This site on a DUF2147 domain-containing protein from a Hyphomicrobiales bacterium posed a mixed chemical problem: exposed hydrophobic side chains lay next to lysines, asparagines and an aspartate, so an antibody Fv had to cover a greasy patch while accommodating both signs of charge. All structures and binding effects here were computational predictions, with no experimental measurements involved.

Target: MKSVLKIGVGMMAGLVMSMGIAQAASVEGVWRTEKGWKIKMYKCGVSYCGRVVGGTTAKDVKNPNKALRSRKMVGVRMIWGMKKSGSGFAGKLYNPNDGKTYSGKMSKIKSNSLTLSGCAFGGLVCKGQIWRK

Starting Fv: VH: EVKLEESGGGLVQPGGSMKLSCAASGFTFSDHAMDWVRQSPEKGLEWVAEINEEGNGYATNYAESVKGRFTISRDDSRSVVYLQMNNLKPEDTGIYYCTGVWSRYWGQGTTLTVSS VL: DIVLTQSPASLAVSLGQRATISCRASESVKKDGINYLNWFQQKAGQPPKFLIYAAKKLASGVPARFSGSGSGTDFSLIIHPVEEDDTAVYFCQQRKSEVVTFGGGTKLEIK

Folding the sequences together gives this model.
């Protein structure tokens, strides 16, 4: 009787319905970069943002604002303004390696991988890397 | 359709000042760097100044020939870039172009003449 | 500053032939596999027009008879076949440096 009730509650199976709805290629979640950094993608207003949540002890040493150069990269927003664009997303990407902000694109979005690209020439020339869950 | 429209050029005496404006439309102005480029028969095309977008801290860069005399600025709410030019010299004479998105887009230019 | 030297200063080319314009940089304009070298076309009484970017890529609406080549310090703009509408001054530009520079220009005339 207890086990049937527990199974019945667990078998409310809203999991199937919620997972089916979530099959839309969502960028949300924690992704691992090629360097092993962990980036949390989350909804921020009408767009998506990305914040470093782990996988590094680096500091923001190349930031053009000298006051920010001692901050740890964990906690820093690296991605913002990501909005649906064609089959992917387009927004902004901060690169701590040179302290510059680029046009960014997310493409080839699957449940466990996506391609993040940083673009030069106002988006005309891009280089990508694969992020995985 | 991207449009860049310069204004504010004219005749000015050496040592004088002038402020140029460039109204931008047809692209997301606040996402991109803007430049001023001038042209004269003697020197051809000469880059003058750049102002970066907010994501790059509105950082500015200047040609050595104008450092200390010229100031580039922008107003993202109005989609306008400015060039304040002080202590003008005859060699500053030329057509001044507003350019955007790393010179992908160009205005028609406004003419500055520095002459006694 | 990165100096861009264009050659020749002017050339006259017969209709339908090949025009080749050279741009040499005083130091490499390549960073992270990208050549920050652009080409512009300027017709009389008009502003410069964005023609080629990243050394080899055609801007939107530019006909395929235009091409770019080169890497690092040595670059060429090639027009083949040359048409009457190609009468213009052509400029190279580098944006690898924070200080942007242009070449001196090359005037192309159609014989």
């Amino acid at each position: 009787m207890k086990s049937v009730l527990k199974i019945g509650v667990g078998m409310m199976a809203g999991l199937v319905m919620s997972m089916g709805i979530a099959q839309a290629a969502s960028v949300e979640g924690v992704w691992r970069t090629e360097k092993g950094w962990k980036i949390k993608m989350y909804k921020c207003g009408v767009s998506y943002c990305g914040r470093v949540v782990g996988g590094t002890t680096a500091k923001d040493v190349k930031n053009p604002n000298k006051a920010l150069r001692s901050r740890k990269m964990v906690g820093v927003r690296m991605i913002w303004g990501m909005k649906k664009s064609g089959s992917g997303f387009a927004g902004k990407l901060y690169n701590p390696n040179d302290g510059k902000t680029y046009s960014g694109k997310m493409s080839k979005i699957k449940s466990n991988s996506l391609t993040l690209s940083g673009c030069a020439f106002g988006g005309l020339v891009c280089k990508g890397q694969i992020w995985r869950k | 359709e991207v449009k860049l429209e310069e204004s504010g050029g004219g005749l000015v005496q050496p040592g004088g000042s002038m402020k140029l404006s460039c109204a931008a439309s047809g692209f997301t102005f606040s996402d991109h760097a803007m430049d001023w480029v001038r042209q004269s028969p003697e020197k051809g095309l000469e880059w003058v100044a750049e102002i970066n977008e907010e994501g790059n801290g509105y950082a500015t860069n200047y040609a050595e020939s104008v450092k200390g005399r010229f100031t580039i600025s922008r107003d993202d709410s109005r989609s306008v870039v400015y060039l304040q030019m002080n202590n003008l010299k005859p060699e500053d004479t030329g057509i001044y172009y507003c350019t955007g998105v790393w010179s992908r887009y160009w205005g028609q230019g406004t003419t500055l003449t520095v002459s006694s | 500053d990165i100096v861009l030297t264009q050659s020749p200063a002017s050339l006259a080319v017969s209709l339908g032939q090949r025009a080749t314009i050279s741009c040499r940089a005083s130091e490499s304009v390549k960073k992270d596999g990208i050549n920050y070298l652009n080409w512009f076309q300027q017709k009389a009484g008009q502003p410069p027009k964005f023609l080629i970017y990243a050394a080899k890529k055609l801007a939107s609406g530019v006909p395929a008879r235009f091409s770019g080549s080169g890497s690092g310090t040595d670059f060429s703009l090639i027009i083949h076949p040359v048409e009457e509408d190609d009468t213009a001054v052509y400029f190279c530009q580098q944006r690898k440096s924070e200080v942007v520079t242009f070449g001196g220009g090359t005037k192309l005339e159609i014989k």

Numbering runs sequentially along each chain. Antibody residues are marked heavy-chain or light-chain, and all others belong to the target.

At the start, heavy-chain CDR-H1 and CDR-H2 hydrogen-bonded to target K92 and T101. CDR-H3 and several light-chain residues covered F121, L124 and V125, while light-chain K31 sat near the like-charged K100.

## Variant 1: two aromatic positions

H to F at heavy-chain position 32, with Y to L at light-chain position 36, ranked about level with the start. The new CDR-H1 ring rested on target G122, which histidine had only grazed, but the leucine in CDR-L1 gave up most of tyrosine's contact with F121. The effects may have cancelled, and neither replacement was kept.

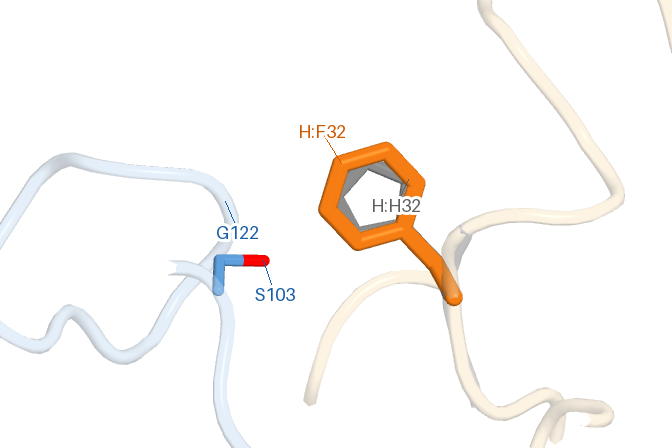
Heavy-chain H to F at position 32 near target S103 and G122, with the old binder overlaid on the new pose (old side chain gray, new orange, target blue). Throughout, dashed lines are the polar contacts of just the one model drawn; the description keeps to bonds found in a majority of the models.

## Variant 2: CDR-H3 and CDR-L1

W to S at heavy-chain position 102 and D to F at light-chain position 32 were together predicted to stabilize the complex. Serine still contacted target F121, so tryptophan's bulk seemed dispensable. Phenylalanine traded a backbone hydrogen bond to K127 for packing against N97 and D98, a loop plausibly better suited to a neutral ring than to another acid. Light-chain Y36 also reached A120. This became the best design so far.

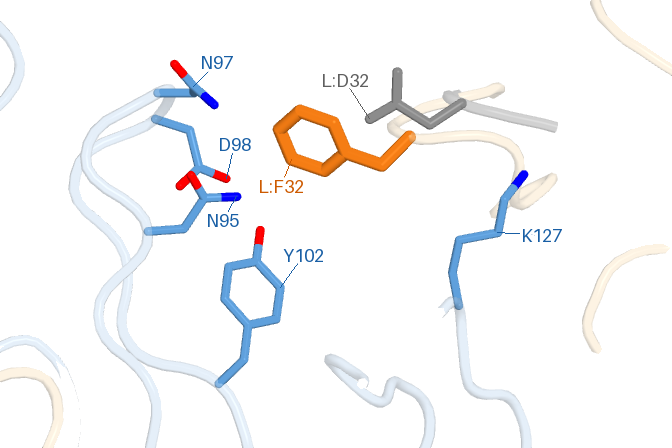
Light-chain D to F at position 32, with target N95, N97, D98, Y102 and K127.

## Variant 3: two acids and a methionine

G to E at heavy-chain position 55, F to M at light-chain position 32 and Y to D at light-chain position 36 underperformed in silico. Glutamate lay against target W80, K92 and T101 but lacked glycine's backbone hydrogen bond. Methionine and aspartate made only faint contacts where two rings had packed, and light-chain K31 lost its salt bridge to target D98. These losses apparently outweighed gains elsewhere, including a salt bridge from heavy-chain D31 to K92.

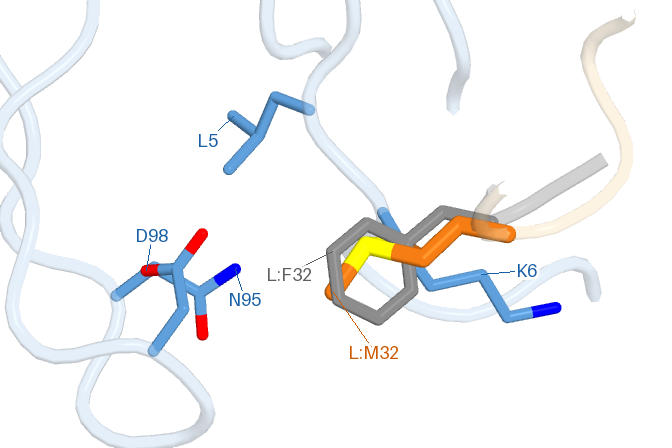
Light-chain F to M at position 32 with target L5, K6, N95 and D98, the old binder overlaid on the new pose.

## Variant 4: light-chain tyrosines

Y to I at light-chain position 36 plus Y to T at light-chain position 53 ranked far lower than the best design so far. The first tyrosine had covered target A120 and F121, and the second, in the framework, F121, L124 and V125. No reliable pose emerged, so any damage from shrinking both side chains could not be traced to particular contacts.

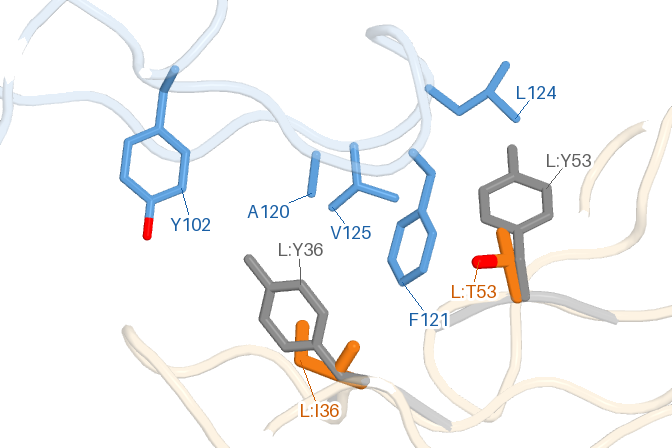
Light-chain Y to I at position 36 and Y to T at position 53, overlaid on the earlier pose with target Y102, A120, F121, L124 and V125.

## Variant 5: CDR-H1 and the framework

D to L at heavy-chain position 31 and Y to N at light-chain position 53 were expected to hurt badly. The complex could not be modelled with confidence. Leucine removed an acid loosely touching target K92, and asparagine would have presented a polar amide to the hydrophobic patch. Either could have been responsible.

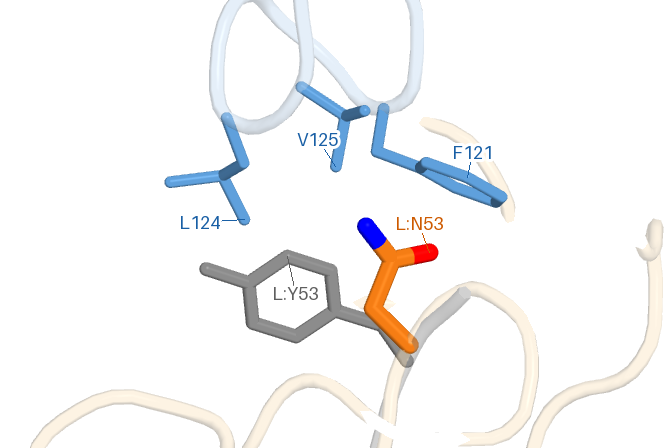
Light-chain Y to N at position 53, overlaid on the earlier pose with target F121, L124 and V125.

## Variant 6: a methyl in CDR-H2

G to A at heavy-chain position 55 outperformed the best design so far in silico. Alanine preserved the backbone hydrogen bond to target T101 and added packing against K92. Lysine's long hydrocarbon stem offers a surface for a methyl group, which probably explained the gain. The replacement was carried forward.

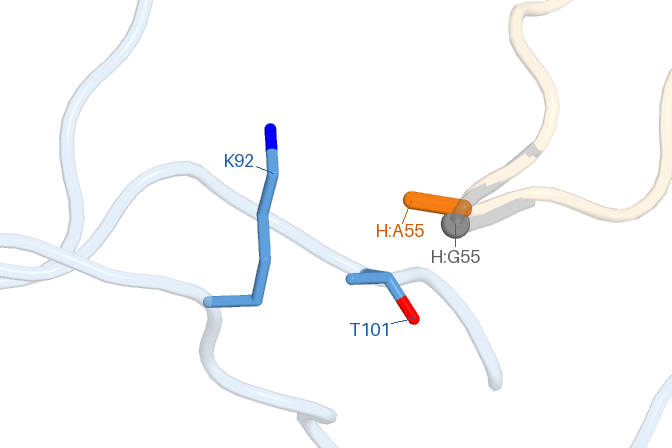
Heavy-chain G to A at position 55, with target K92 and T101.

## Variant 7: an extra carbon in CDR-H3

With V to I at heavy-chain position 101, the ranking was essentially unchanged. Both side chains merely brushed target F121 and G122. A salt bridge appeared between light-chain E98 and K100 without a net predicted benefit, and valine stayed.

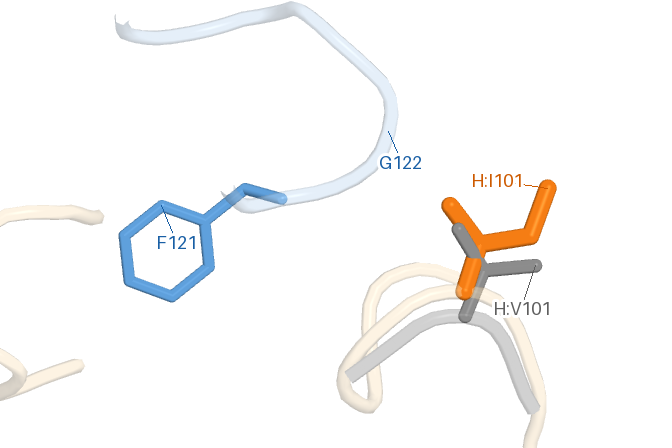
Heavy-chain V to I at position 101, with target F121 and G122.

## Variant 8: branched side chains

S to I at heavy-chain position 102, combined with A to V at light-chain position 54, was predicted to destabilize the complex. Isoleucine contacted target F121 as serine had, while the CDR-L2 valine touched V125 instead of F121. Some contacts formed elsewhere, but light-chain K31 and F32 both let go of target D98, and light-chain I34 left K127. The added bulk may have nudged CDR-L1 out of register.

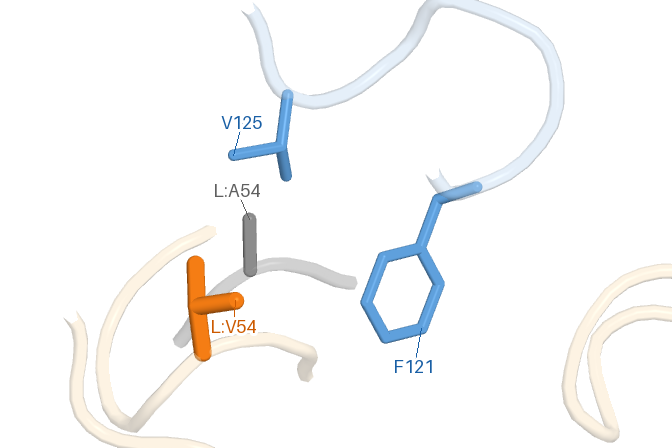
Light-chain A to V at position 54, with target F121 and V125.

## Variant 9: three shorter residues

E to D at heavy-chain position 53, Y to G at light-chain position 53 and E to D at light-chain position 98 ranked higher as a set. The heavy-chain aspartate made no lasting contact, whereas the one in CDR-L3 turned a glancing approach to target K100 into a salt bridge. Glycine surrendered nearly all of tyrosine's packing, yet heavy-chain R104 and light-chain N38 now met F121, perhaps because there was more room.

Heavy-chain D31 also paired with K92, although heavy-chain A55 lost its hydrogen bond to T101. All three replacements entered the best design so far, with their individual shares unresolved. Evidently the framework tyrosine was not indispensable, so its absence alone was an unlikely explanation for variants 4 and 5.

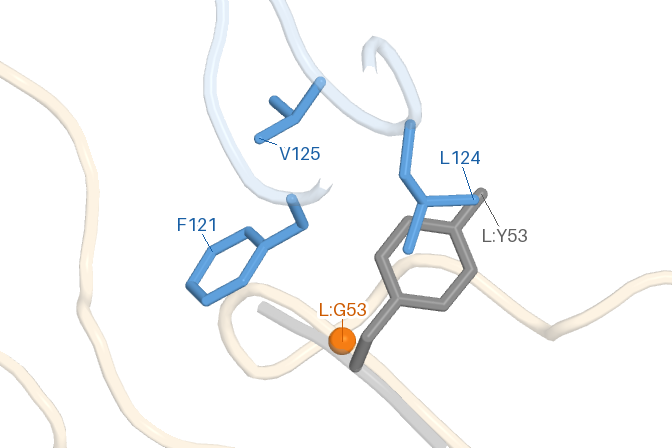
Light-chain Y to G at position 53, with target F121, L124 and V125.

## Variant 10: polar groups in two loops

A to D at heavy-chain position 55, K to R at light-chain position 31 and F to Y at light-chain position 32 were expected to hurt. Heavy-chain D55 and D53 both formed salt bridges with target K92, but arginine failed to keep lysine's bridge to target D98. Tyrosine hydrogen-bonded to that aspartate while losing the packing on N95 and N97. More charge around K92 apparently could not offset the thinner CDR-L1 contacts.

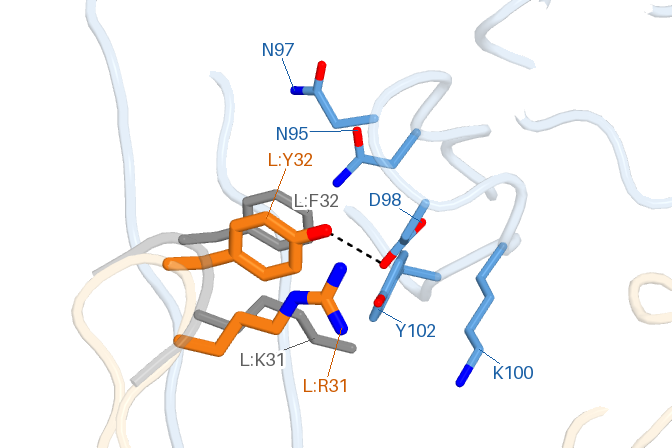
Light-chain K to R at position 31 and F to Y at position 32, with target N95, N97, D98, K100 and Y102.

## Variant 11: beside the hydrophobic patch

V to T at heavy-chain position 101 with G to D at light-chain position 53 underperformed severely in silico. The original residues had only skimmed target F121, G122 and L124, and the variant gave no trustworthy pose. Burying a hydroxyl or carboxylate there could have been costly, since each would have to shed water.

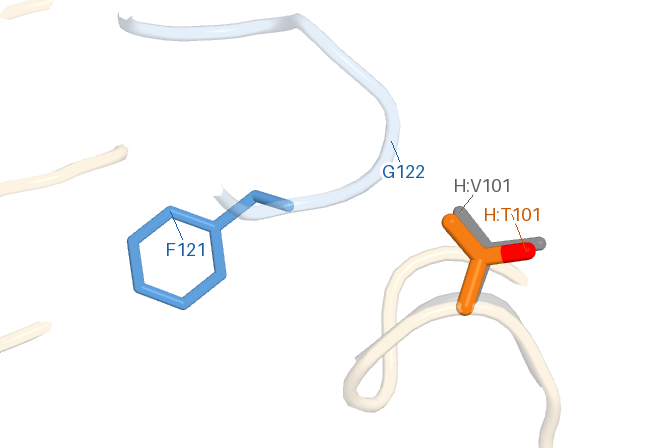
Heavy-chain V to T at position 101, overlaid on the earlier pose with target F121 and G122.

## Variant 12: CDR-H2 and CDR-L1

N to H at heavy-chain position 56, F to L at light-chain position 32 and N to I at light-chain position 38 ranked much lower. Histidine kept the hydrogen bond to the target T101 backbone, and isoleucine stayed on F121, but leucine no longer reached N95. Heavy-chain A55 left K92, light-chain I34 left V125, and light-chain K31 lost its salt bridge. These scattered losses suggested a poorer overall fit without singling out a cause.

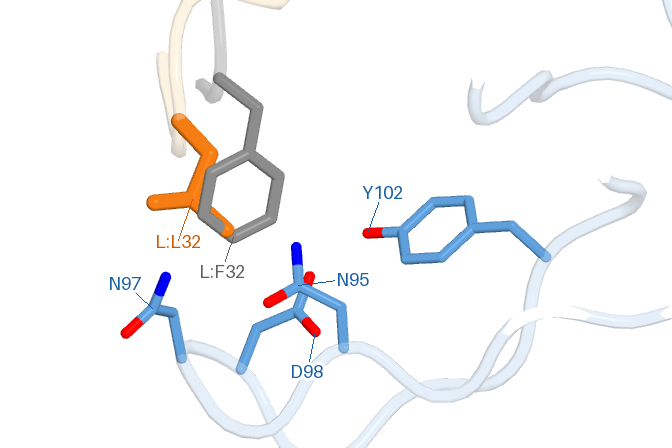
Light-chain F to L at position 32, with target N95, N97, D98 and Y102.

## Variant 13: two CDR-H3 positions

S to T at heavy-chain position 102 and R to Y at heavy-chain position 104 were predicted to destabilize the complex strongly. Threonine maintained contact with target F121. Arginine, however, had both packed against F121 and hydrogen-bonded to its backbone, while tyrosine hardly reached it. Losing that double role seemed the likelier cause, though light-chain F32 also slipped off N95.

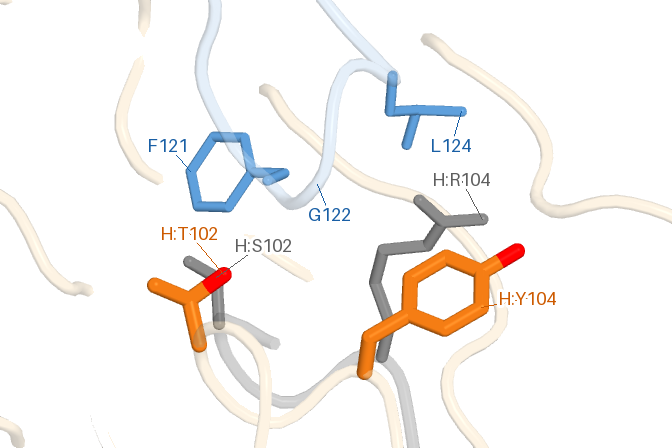
Heavy-chain S to T at position 102 and R to Y at position 104, with target F121, G122 and L124.

## Variant 14: a ring in CDR-H1

On its own, D to Y at heavy-chain position 31 ranked lower. A salt bridge to target K92 gave way to marginal contact. Heavy-chain D53 paired with the lysine instead, but that was apparently an inadequate substitute.

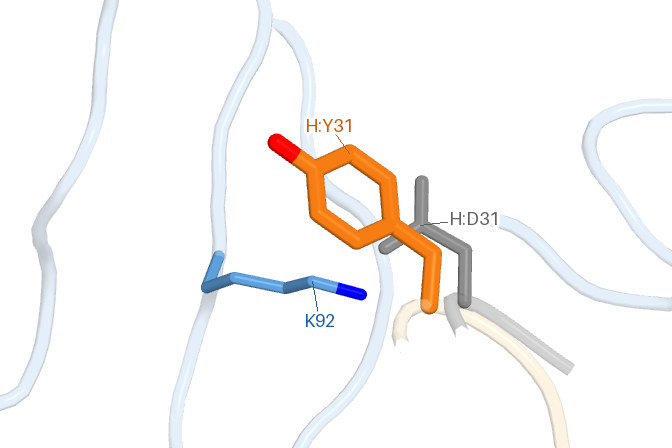
Heavy-chain D to Y at position 31, with target K92.

## Variant 15: an aspartate in each chain

N to D at heavy-chain position 52 alongside F to D at light-chain position 32 underperformed in silico. The pose shifted. The CDR-H2 aspartate bridged to target K2 and K100, where asparagine had made no stable contact, while the CDR-L1 aspartate touched K6 instead of N95, N97 and D98. Light-chain I34 and Y36 lost V125 and A120, respectively, so the new charge pairs seemed to come at the expense of packing.

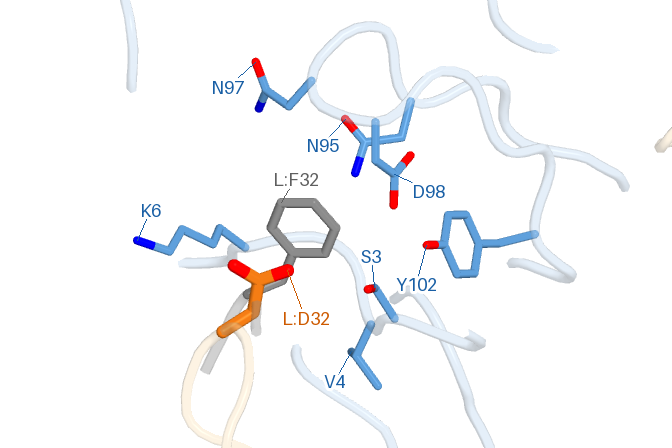
Light-chain F to D at position 32, with target S3, V4, K6, N95, N97, D98 and Y102.

## Variant 16: one aspartate in CDR-L1

F to D at light-chain position 32, alone this time, was expected to hurt. An acid now sat near target D98 in place of the packed ring, and the same V125 and A120 contacts disappeared. This isolated the preference for phenylalanine over aspartate, probably reflecting both packing and charge repulsion.

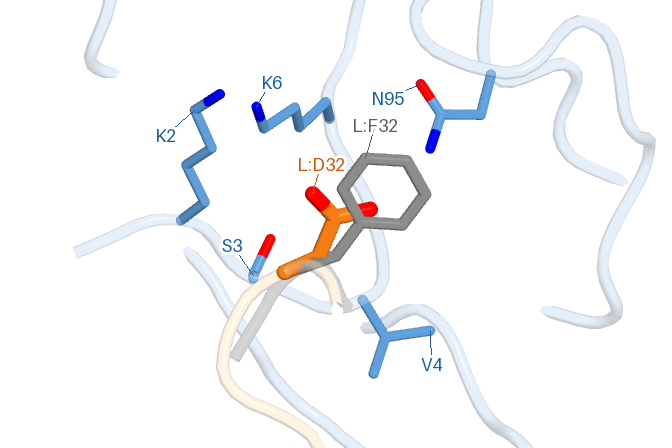
Light-chain F to D at position 32 with target K2, S3, V4, K6 and N95, the old binder overlaid on the new pose.

## Variant 17: all three light-chain loops

In the light chain, F to Y at position 32, A to M at position 54 and R to I at position 95 ranked far lower. Phenylalanine had covered the target's N95–D98 loop, alanine had fitted against F121 and V125, and arginine had grazed F121. Methionine may have crowded the patch, but without a dependable pose the contacts could not explain the result.

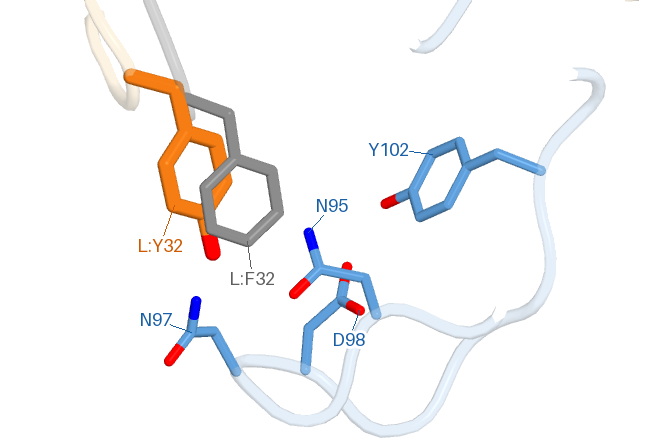
Light-chain F to Y at position 32, overlaid on the earlier pose with target N95, N97, D98 and Y102.

## The overall best design

Variant 9 finished on top, ranking far higher than the start, with a confidently predicted interface. It carried heavy-chain D53, A55 and S102, and light-chain F32, G53 and D98.

Final Fv: VH: EVKLEESGGGLVQPGGSMKLSCAASGFTFSDHAMDWVRQSPEKGLEWVAEINDEANGYATNYAESVKGRFTISRDDSRSVVYLQMNNLKPEDTGIYYCTGVSSRYWGQGTTLTVSS VL: DIVLTQSPASLAVSLGQRATISCRASESVKKFGINYLNWFQQKAGQPPKFLIGAAKKLASGVPARFSGSGSGTDFSLIIHPVEEDDTAVYFCQQRKSDVVTFGGGTKLEIK

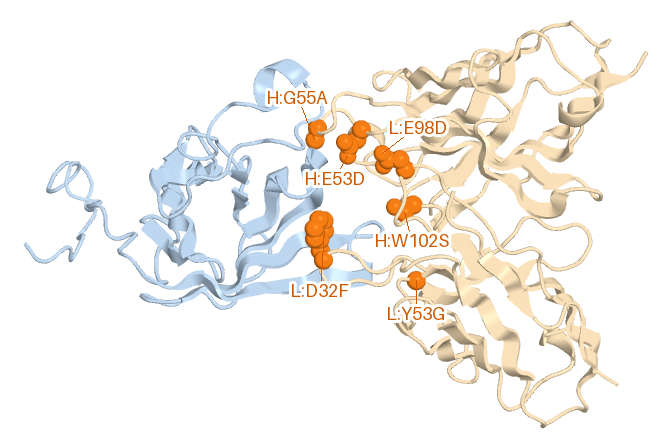
The final complex, with the target pale blue, the binder pale orange and side chains that differ from the start as orange spheres.

## What this target wants

The predictions favored surrounding target F121 with heavy-chain S102 and R104 and light-chain Y36, N38 and A54, with the arginine also hydrogen-bonding to its backbone. Light-chain I34, F50 and K57 covered the neighboring V125 and L124. Small residues suited heavy-chain position 102 and light-chain positions 53 and 54, although those were only tested in combinations.

Around the polar rim, the models favored phenylalanine at light-chain position 32 against N95, N97 and D98, alanine at heavy-chain position 55 against K92, and a hydrogen bond from heavy-chain N56 to the T101 backbone. Three charge pairs completed the interface: heavy-chain D31 with target K92, light-chain K31 with target D98, and light-chain D98 with target K100.

The clearest things to avoid were an acid at light-chain position 32 and trading heavy-chain D31 for tyrosine. More tentatively, the predictions disfavored polar side chains at light-chain position 53, extra bulk beside F121, and new salt bridges gained at the cost of CDR-L1 packing.